# Mutating a nanobody against UBC9

The target is the SUMO-conjugating enzyme UBC9.

Target sequence: MSGIALSRLAQERKAWRKDHPFGFVAVPTKNPDGTMNLMNWECAIPGKKGTPWEGGLFKLRMLFKDDYPSSPPKCKFEPPLFHPNVYPSGTVCLSILEEDKDWRPAITIKQILLGIQELLNEPNIQDPAQAEAYTIYCQNRVEYEKRVRAQAKKFAPS

Starting nanobody, numbered sequentially: QVQLQESGGGLVQPGGSLRLSCAASGFTSNYLMMSWVRQAPGEGREWVSYIFFDDGSTYYADSVKGRFTIARDNVKNTLYLLMDSLKSDDTAVYYCARWVSSDDTGSLLASETVWGQGTQVTVSS

Computed backbone of the complex, before any changes:
């Protein structure tokens, strides 16, 4: 377990608890012995106001490797979402989460979560990750937005 | 089972103040955070403020920052929202909500939201 990864993640937690975008949640999980597991965070991303995603609260997990921040975390919606850039597994397809693309060690957890929120309403058709949502997005935007609104209602806090 | 009951709402003039209370009954130890959410007529639910159970950290929507204060009383198991400098835009039903984990780990992903019945706040001259 890298001391660099743990030190950076402790700094990220401290910064997050001091100030973060309102309505976002990011908390480390607990190990079986009750201690904090900084390598596994449970997060929640609100749907952006004024979009079909509004009202939903979308839960995801961030998994960090020992070489963080050299490598990005894996970000996985649990449960998986209907979205063109989310794999059927729930894994988010986004260039800032790819080591060989736009990932940089300076990118913070806050920036990742804001970037994923932006992705929700601005799908990248160049990088489809699931056939169902991609196909509907490309063929029938009215049906796509209907599906998104139904999903946001399903994932509203209740 | 946790049950939540809000009180303290009412009719108030612009610039006035109110204190909302949320009393909880049942068990109380398995939740991640407590929050106030409001719903104005014809609008969706809007998070107003939340407080984390573990360290007491507080957070506010920009629309209420500096005017509202969230507080808790762990002895009475009660959550408060102190509302100052009230505006007509603050008119809404205010709900208390708690995220309660369904397991011993306090997992966000395994948590459920428990809601109160709401209390009406009306700001009108």

The structures and binding effects described here may be plausible, but all are predictions, not measurements.

## Trial 1

What happens when the binder takes Phe52→Ile and Asp54→Ser in CDR2, with Trp99→Tyr in CDR3?

Result: The combination is predicted to diminish binding greatly, so the starting design remains the template, the best design so far. Its Phe52 rests on target Arg17, Asp54 forms salt bridges with target Arg13 and Arg17, and Trp99 meets target Leu57. The variant cannot be placed reliably, but losing both charge and aromatic surface is a plausible cause.

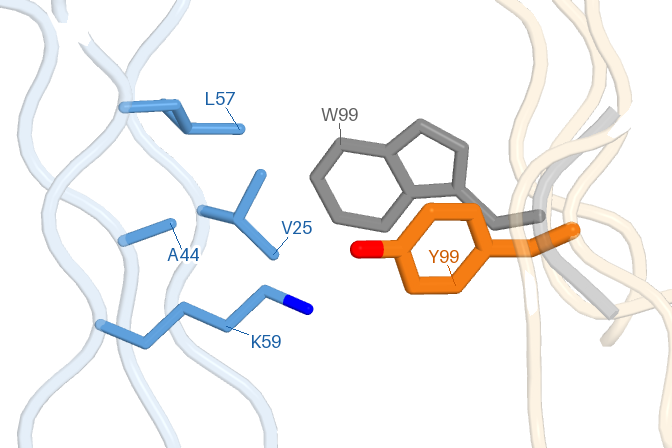
Trp99→Tyr on the template's pose near target Val25 and Leu57, with the old side chain gray, the new orange and target residues blue. In every panel, a dashed line is a polar contact in that particular model; some don't hold up in repeat predictions, and the text doesn't count them.

## Trial 2

How does the binder respond to Asp54→Tyr plus Ser107→Lys and Leu109→His in CDR3?

Result: Predicted binding diminishes sharply. The template's Ser107 hydrogen-bonds to target Glu42, while its Leu109 lies against target Glu42, Lys59, Arg61 and Glu78. The new contacts are uncertain; disturbing this patch may compound the loss of Asp54's charge.

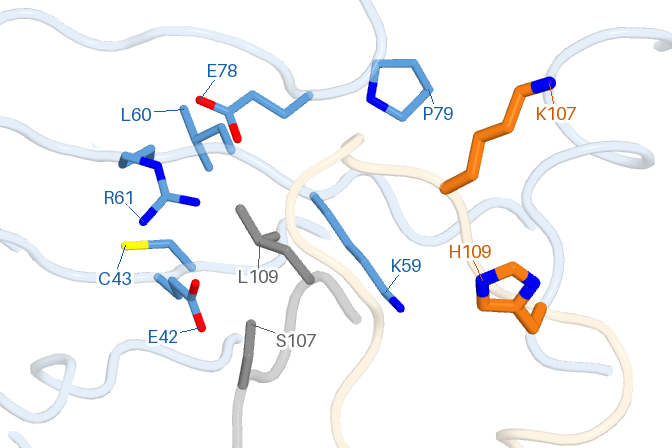
Leu109→His and Ser107→Lys on the template's pose, beside target Glu42, Lys59 and Arg61.

## Trial 3

What does Phe52→Tyr do alone?

Result: It is predicted to diminish binding. Tyrosine keeps the ring that lies against target Arg17 and adds only a hydroxyl. With no dependable pose, the contacts do not explain the decline.

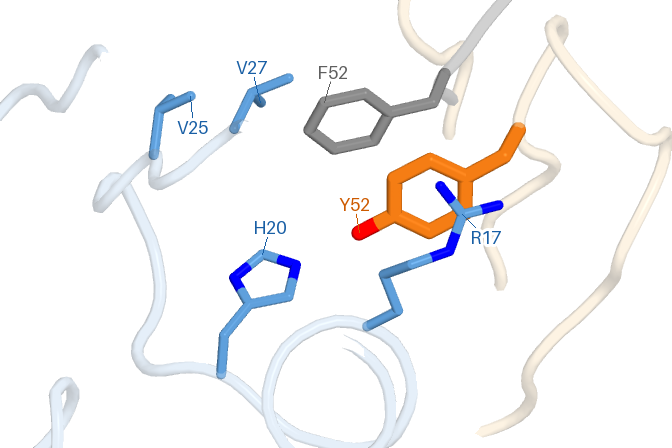
Phe52→Tyr near target Arg17 and His20.

## Trial 4

And Phe52→Ile alone?

Result: Binding is expected to diminish greatly. The variant's placement is unresolved, but a branched aliphatic side chain probably suits the flat guanidinium group of target Arg17 less well than a ring does.

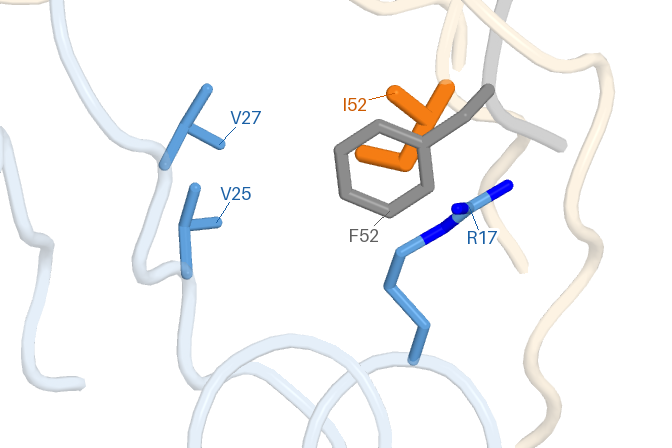
Phe52→Ile near target Arg17, Val25 and Val27.

## Trial 5

What follows from Phe52→Trp and Ser57→Trp in CDR2, with Thr113→Val in CDR3?

Result: These mutations steeply diminish computed binding. The template's Ser57 only grazes target Arg17, as its Thr113 does target Pro157 and Ser158. Two tryptophans might crowd that arginine, though no trustworthy pose shows this.

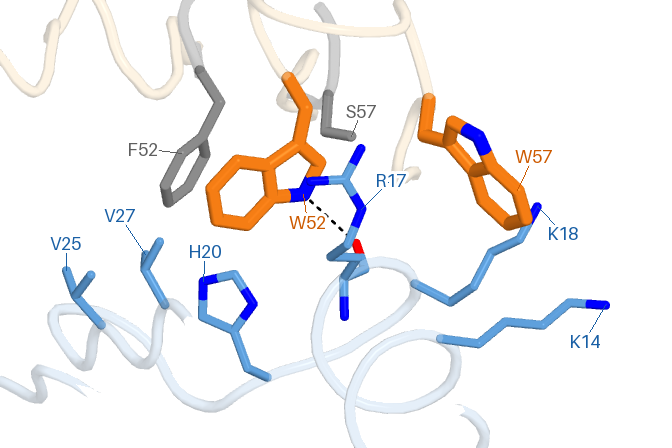
Phe52→Trp and Ser57→Trp around target Arg17, Lys18 and His20.

## Trial 6

What about Asp54→Ser with the CDR3 mutations Thr105→Ser and Thr113→Asp?

Result: Modelled binding is much diminished, and the pose is uncertain. Both binder threonines make only glancing contact, Thr105 with target Lys30. The loss of Asp54's salt bridges is a natural suspect, but it is not tested alone.

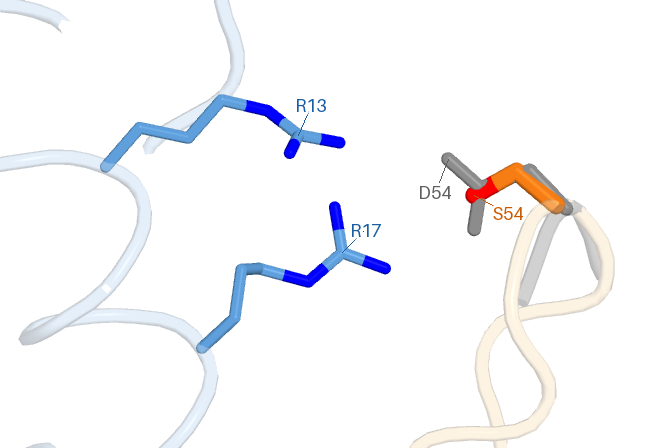
Asp54→Ser on the template's pose, facing target Arg13 and Arg17.

## Trial 7

How does Ser111→Glu in CDR3 fare?

Result: The mutation is predicted to diminish binding severely. Binder Ser111 uses its backbone to hydrogen-bond with target Lys59. Glutamate might seem a good partner for lysine, yet no reliable pose emerges; perhaps the longer side chain does not fit.

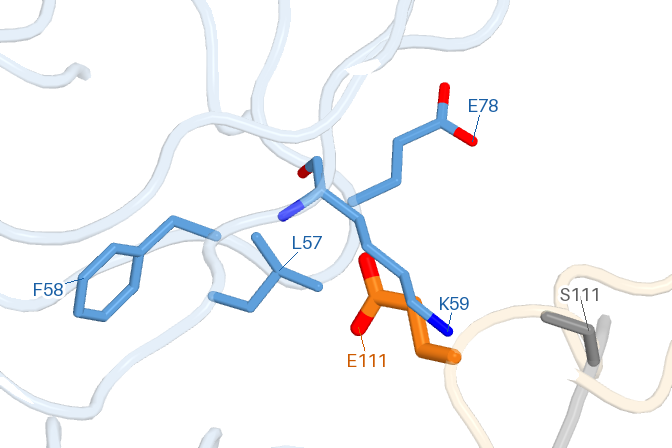
Ser111→Glu on the template's pose, near target Leu57, Lys59 and Glu78.

## Trial 8

What happens when Phe52→Tyr joins Leu109→Phe and Ala110→Ser in CDR3?

Result: Together they are predicted to boost binding greatly, and all three enter the template. Binder Phe109 keeps leucine's partners and also reaches target Leu60, suggesting that a broad ring covers these strands better. Binder Tyr52 still rests on target Arg17, and position 110 makes no lasting contact before or after.

Elsewhere, binder Ser57 gains a hydrogen bond to target Arg17, and binder Trp115 gains one to the backbone of target Ser158. Binder Tyr50 stops packing against target Gly23, and binder Ser111 loses its backbone bond.

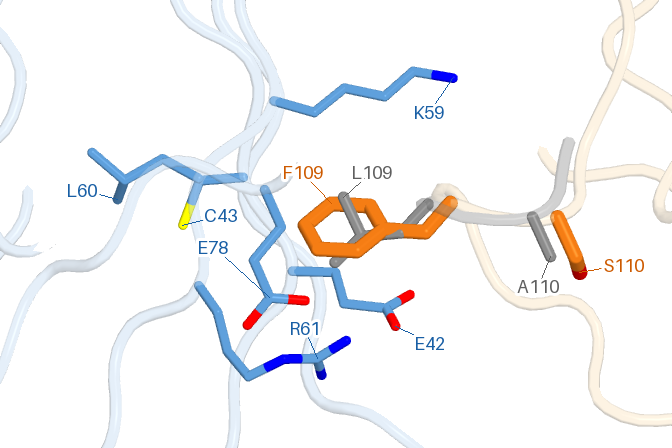
Leu109→Phe and Ala110→Ser beside target Glu42, Lys59, Leu60 and Arg61.

## Trial 9

What is the effect of Leu32→Trp in CDR1, with Phe109→Asn and Ser111→Gln?

Result: Predicted binding diminishes greatly. The template's Leu32 sits against target Val27, and its Ser111 now only brushes target Lys59. The variant's contacts are unclear, but small, polar asparagine is unlikely to replace Phe109's broad packing.

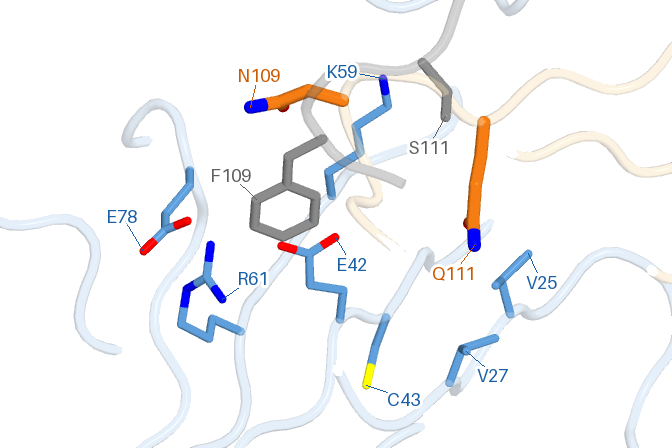
Phe109→Asn and Ser111→Gln near target Glu42, Lys59 and Arg61.

## Trial 10

What does Ser107→Gly do?

Result: This single mutation is expected to diminish binding sharply. Glycine lacks the hydroxyl to bond with target Glu42 and finds no stable contact. The binder shifts, and its Trp115 loses the bond to target Ser158. Serine may help anchor a loop that glycine leaves too flexible.

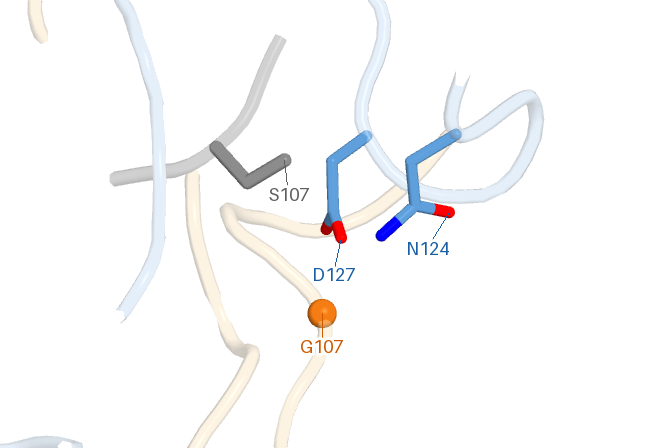
Ser107→Gly, with the old binder laid onto the new pose, near target Asn124 and Asp127.

## Trial 11

How do Asp55→Arg in CDR2, Thr105→Arg and Ser107→Ala work together?

Result: They greatly diminish computed binding, leaving no credible pose. Binder Asp55's salt bridge with target Arg17 gives way to possible repulsion, and binder Arg105 adds positive charge near target Lys30. Alanine also cannot supply serine's hydrogen bond to target Glu42.

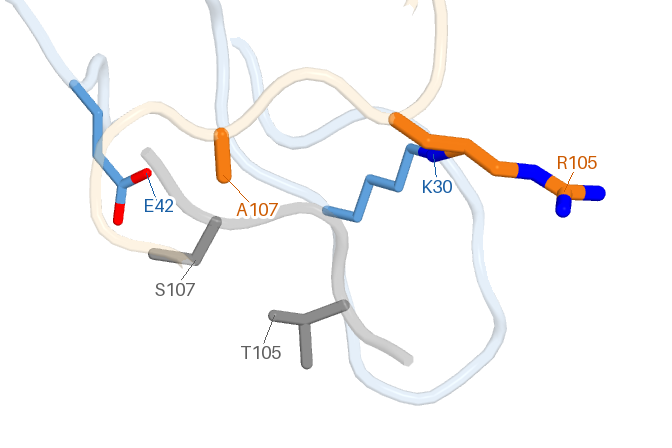
Ser107→Ala and Thr105→Arg with target Lys30 and Glu42.

## Trial 12

What if Phe109→Leu restores the original residue?

Result: Binding is predicted to diminish greatly. The ring's contacts along the target's strands give way to an uncertain pose, although binder Tyr52 and Ser110 remain. This isolates Phe109 as important to the gain in trial 8.

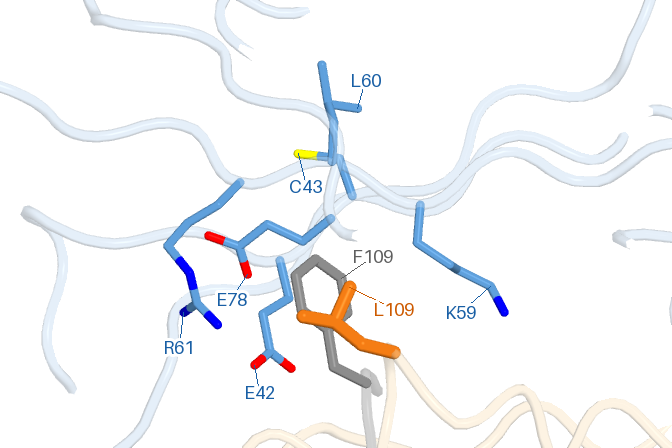
Phe109→Leu beside target Glu42, Lys59, Leu60 and Arg61.

## Trial 13

What does Thr113→Ile do?

Result: It is predicted to boost binding and joins the template. Threonine only skims target Pro157, whereas isoleucine packs against it, plausibly because a larger nonpolar side chain suits the proline ring.

The pose also shifts, which may contribute. Binder Met33 meets target His20, and framework Val37 and Arg45 meet target Phe22. Binder Tyr50 leaves that phenylalanine, and binder Tyr50 and Tyr59 lose hydrogen bonds to the target backbone at Gly23 and Arg17, respectively.

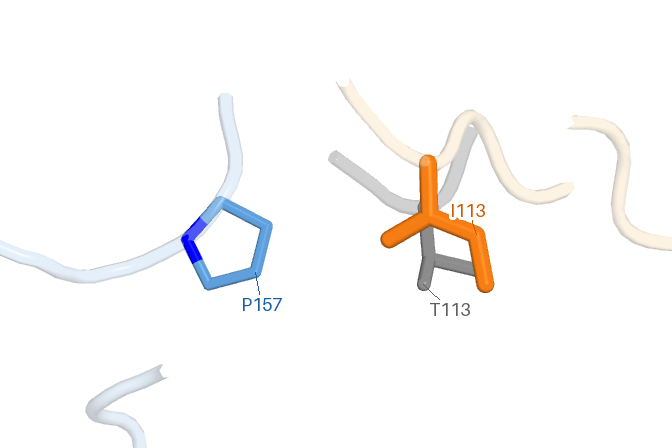
Thr113→Ile beside target Pro157, with the old binder laid onto the new pose.

## Trial 14

What comes of Ser57→Leu, Ser107→Asn and Phe109→His?

Result: Modelled binding diminishes steeply, with no settled pose. Leucine cannot reproduce serine's hydrogen bond to target Arg17, asparagine alters the reach toward target Glu42, and histidine offers a smaller, more polar ring. Any of these could contribute.

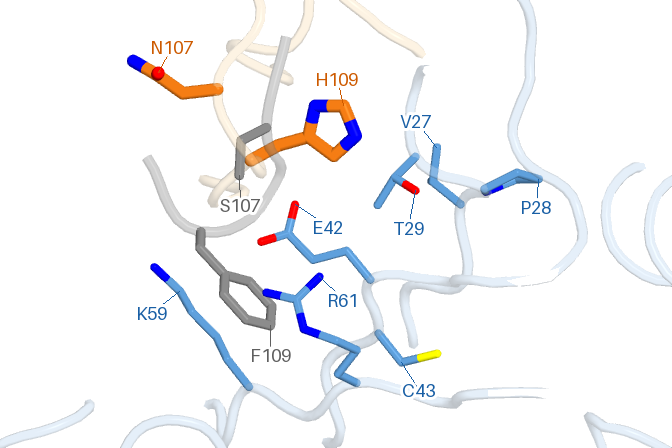
Phe109→His and Ser107→Asn near target Glu42, Lys59 and Arg61.

## Trial 15

How does Tyr50→His in CDR2 compare?

Result: Predicted binding is essentially unchanged, and the template keeps Tyr50. Histidine preserves the hydrogen bond to target Arg17's backbone and the packing against target His20, but not the hydrogen bond to His20. Binder Met33 and Trp47 also each lose an interaction with that residue. Binder Tyr59 moves from target Asp19 to Arg17 and Lys18, perhaps compensating.

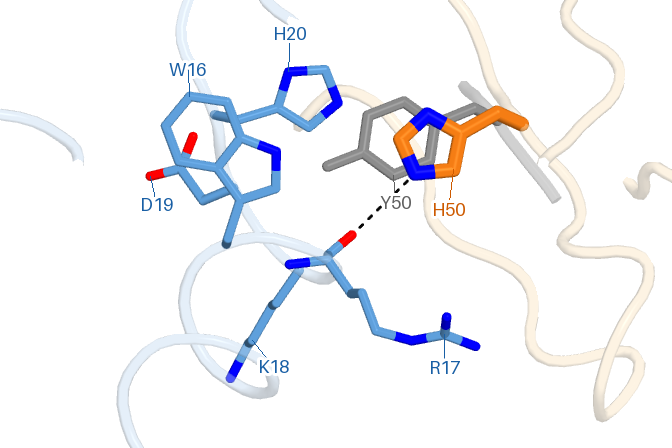
Tyr50→His beside target Arg17 and His20.

## Trial 16

What about Tyr50→Lys with Leu108→Ile and Glu112→His in CDR3?

Result: The set is predicted to diminish binding. Binder Lys50 keeps tyrosine's hydrogen bonds but not its packing against target His20. Binder Ile108 still contacts target Val25, Glu42 and Cys43, but loses leucine's backbone bond to target Lys59. Binder His112 gives up glutamate's hydrogen bond to target Ser158. The surrounding changes match trial 15, so these direct losses are likelier causes.

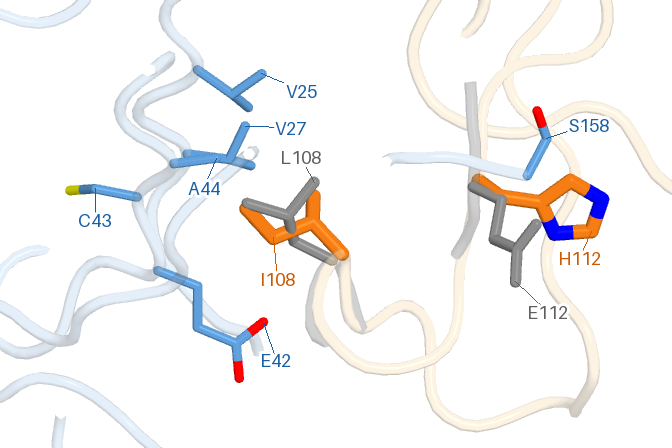
Leu108→Ile and Glu112→His with target Val25, Glu42, Cys43 and Ser158.

## Trial 17

What happens with Asp54→Asn and Tyr59→Arg in CDR2, plus Glu112→Arg?

Result: Expected binding is greatly diminished. Where tyrosine leaned on target Asp19, binder Arg59 forms a salt bridge, and it also hydrogen-bonds to target His20 and contacts target Phe22. However, binder Asn54 loses the salt bridges to target Arg13 and Arg17, and binder Arg112 loses hold of target Ser158. Binder Met33, Trp47 and Tyr50 shed interactions too. The losses apparently outweigh the new contacts.

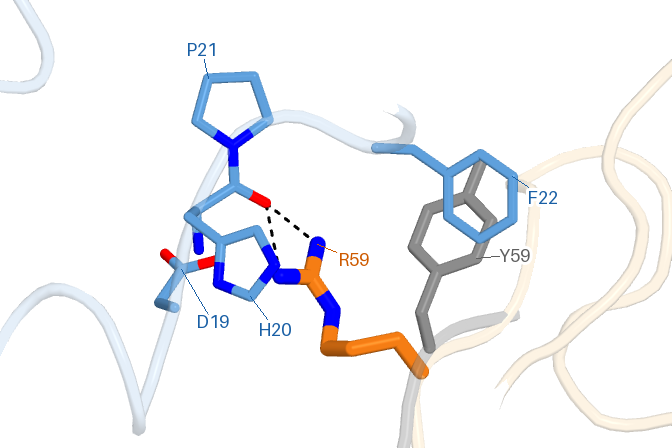
Tyr59→Arg near target Asp19, His20 and Phe22, with the old binder laid onto the new pose.

## What the predictions favor

The best design is the template from trial 13, carrying Phe52→Tyr, Leu109→Phe, Ala110→Ser and Thr113→Ile. Its interface is modelled with confidence, and it is predicted to bind far better than the starting nanobody.

Final sequence: QVQLQESGGGLVQPGGSLRLSCAASGFTSNYLMMSWVRQAPGEGREWVSYIYFDDGSTYYADSVKGRFTIARDNVKNTLYLLMDSLKSDDTAVYYCARWVSSDDTGSLFSSEIVWGQGTQVTVSS

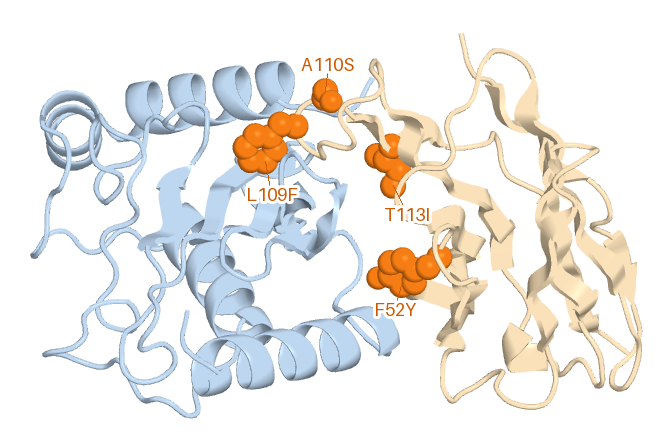
The final complex, with UBC9 pale blue, the binder pale orange and side chains that differ from the start as orange spheres.

Against the target's strands, the predictions favor phenylalanine at binder position 109 and serine at 107, whose hydroxyl can pair with target Glu42. They also favor nonpolar isoleucine at 113 against target Pro157. Single mutations support all three choices. Binder Leu108 and Trp99 add packing nearby, while framework Val37, Arg45, Trp47 and Trp115 surround target Phe22.

At the target's helical Arg13 and Arg17, the favored binder offers acidic Asp54 and Asp55, although these are only ever changed alongside other residues. Position 52 appears to need a six-membered aromatic ring, with no evidence that tyrosine itself helps. Position 50 accepts tyrosine or histidine against target His20.

The predictions argue against isoleucine at binder position 52, glycine at 107, leucine in place of phenylalanine at 109 and glutamate at 111. More tentatively, they discourage removing the negative charges that face the target's arginines, even when new contacts form elsewhere.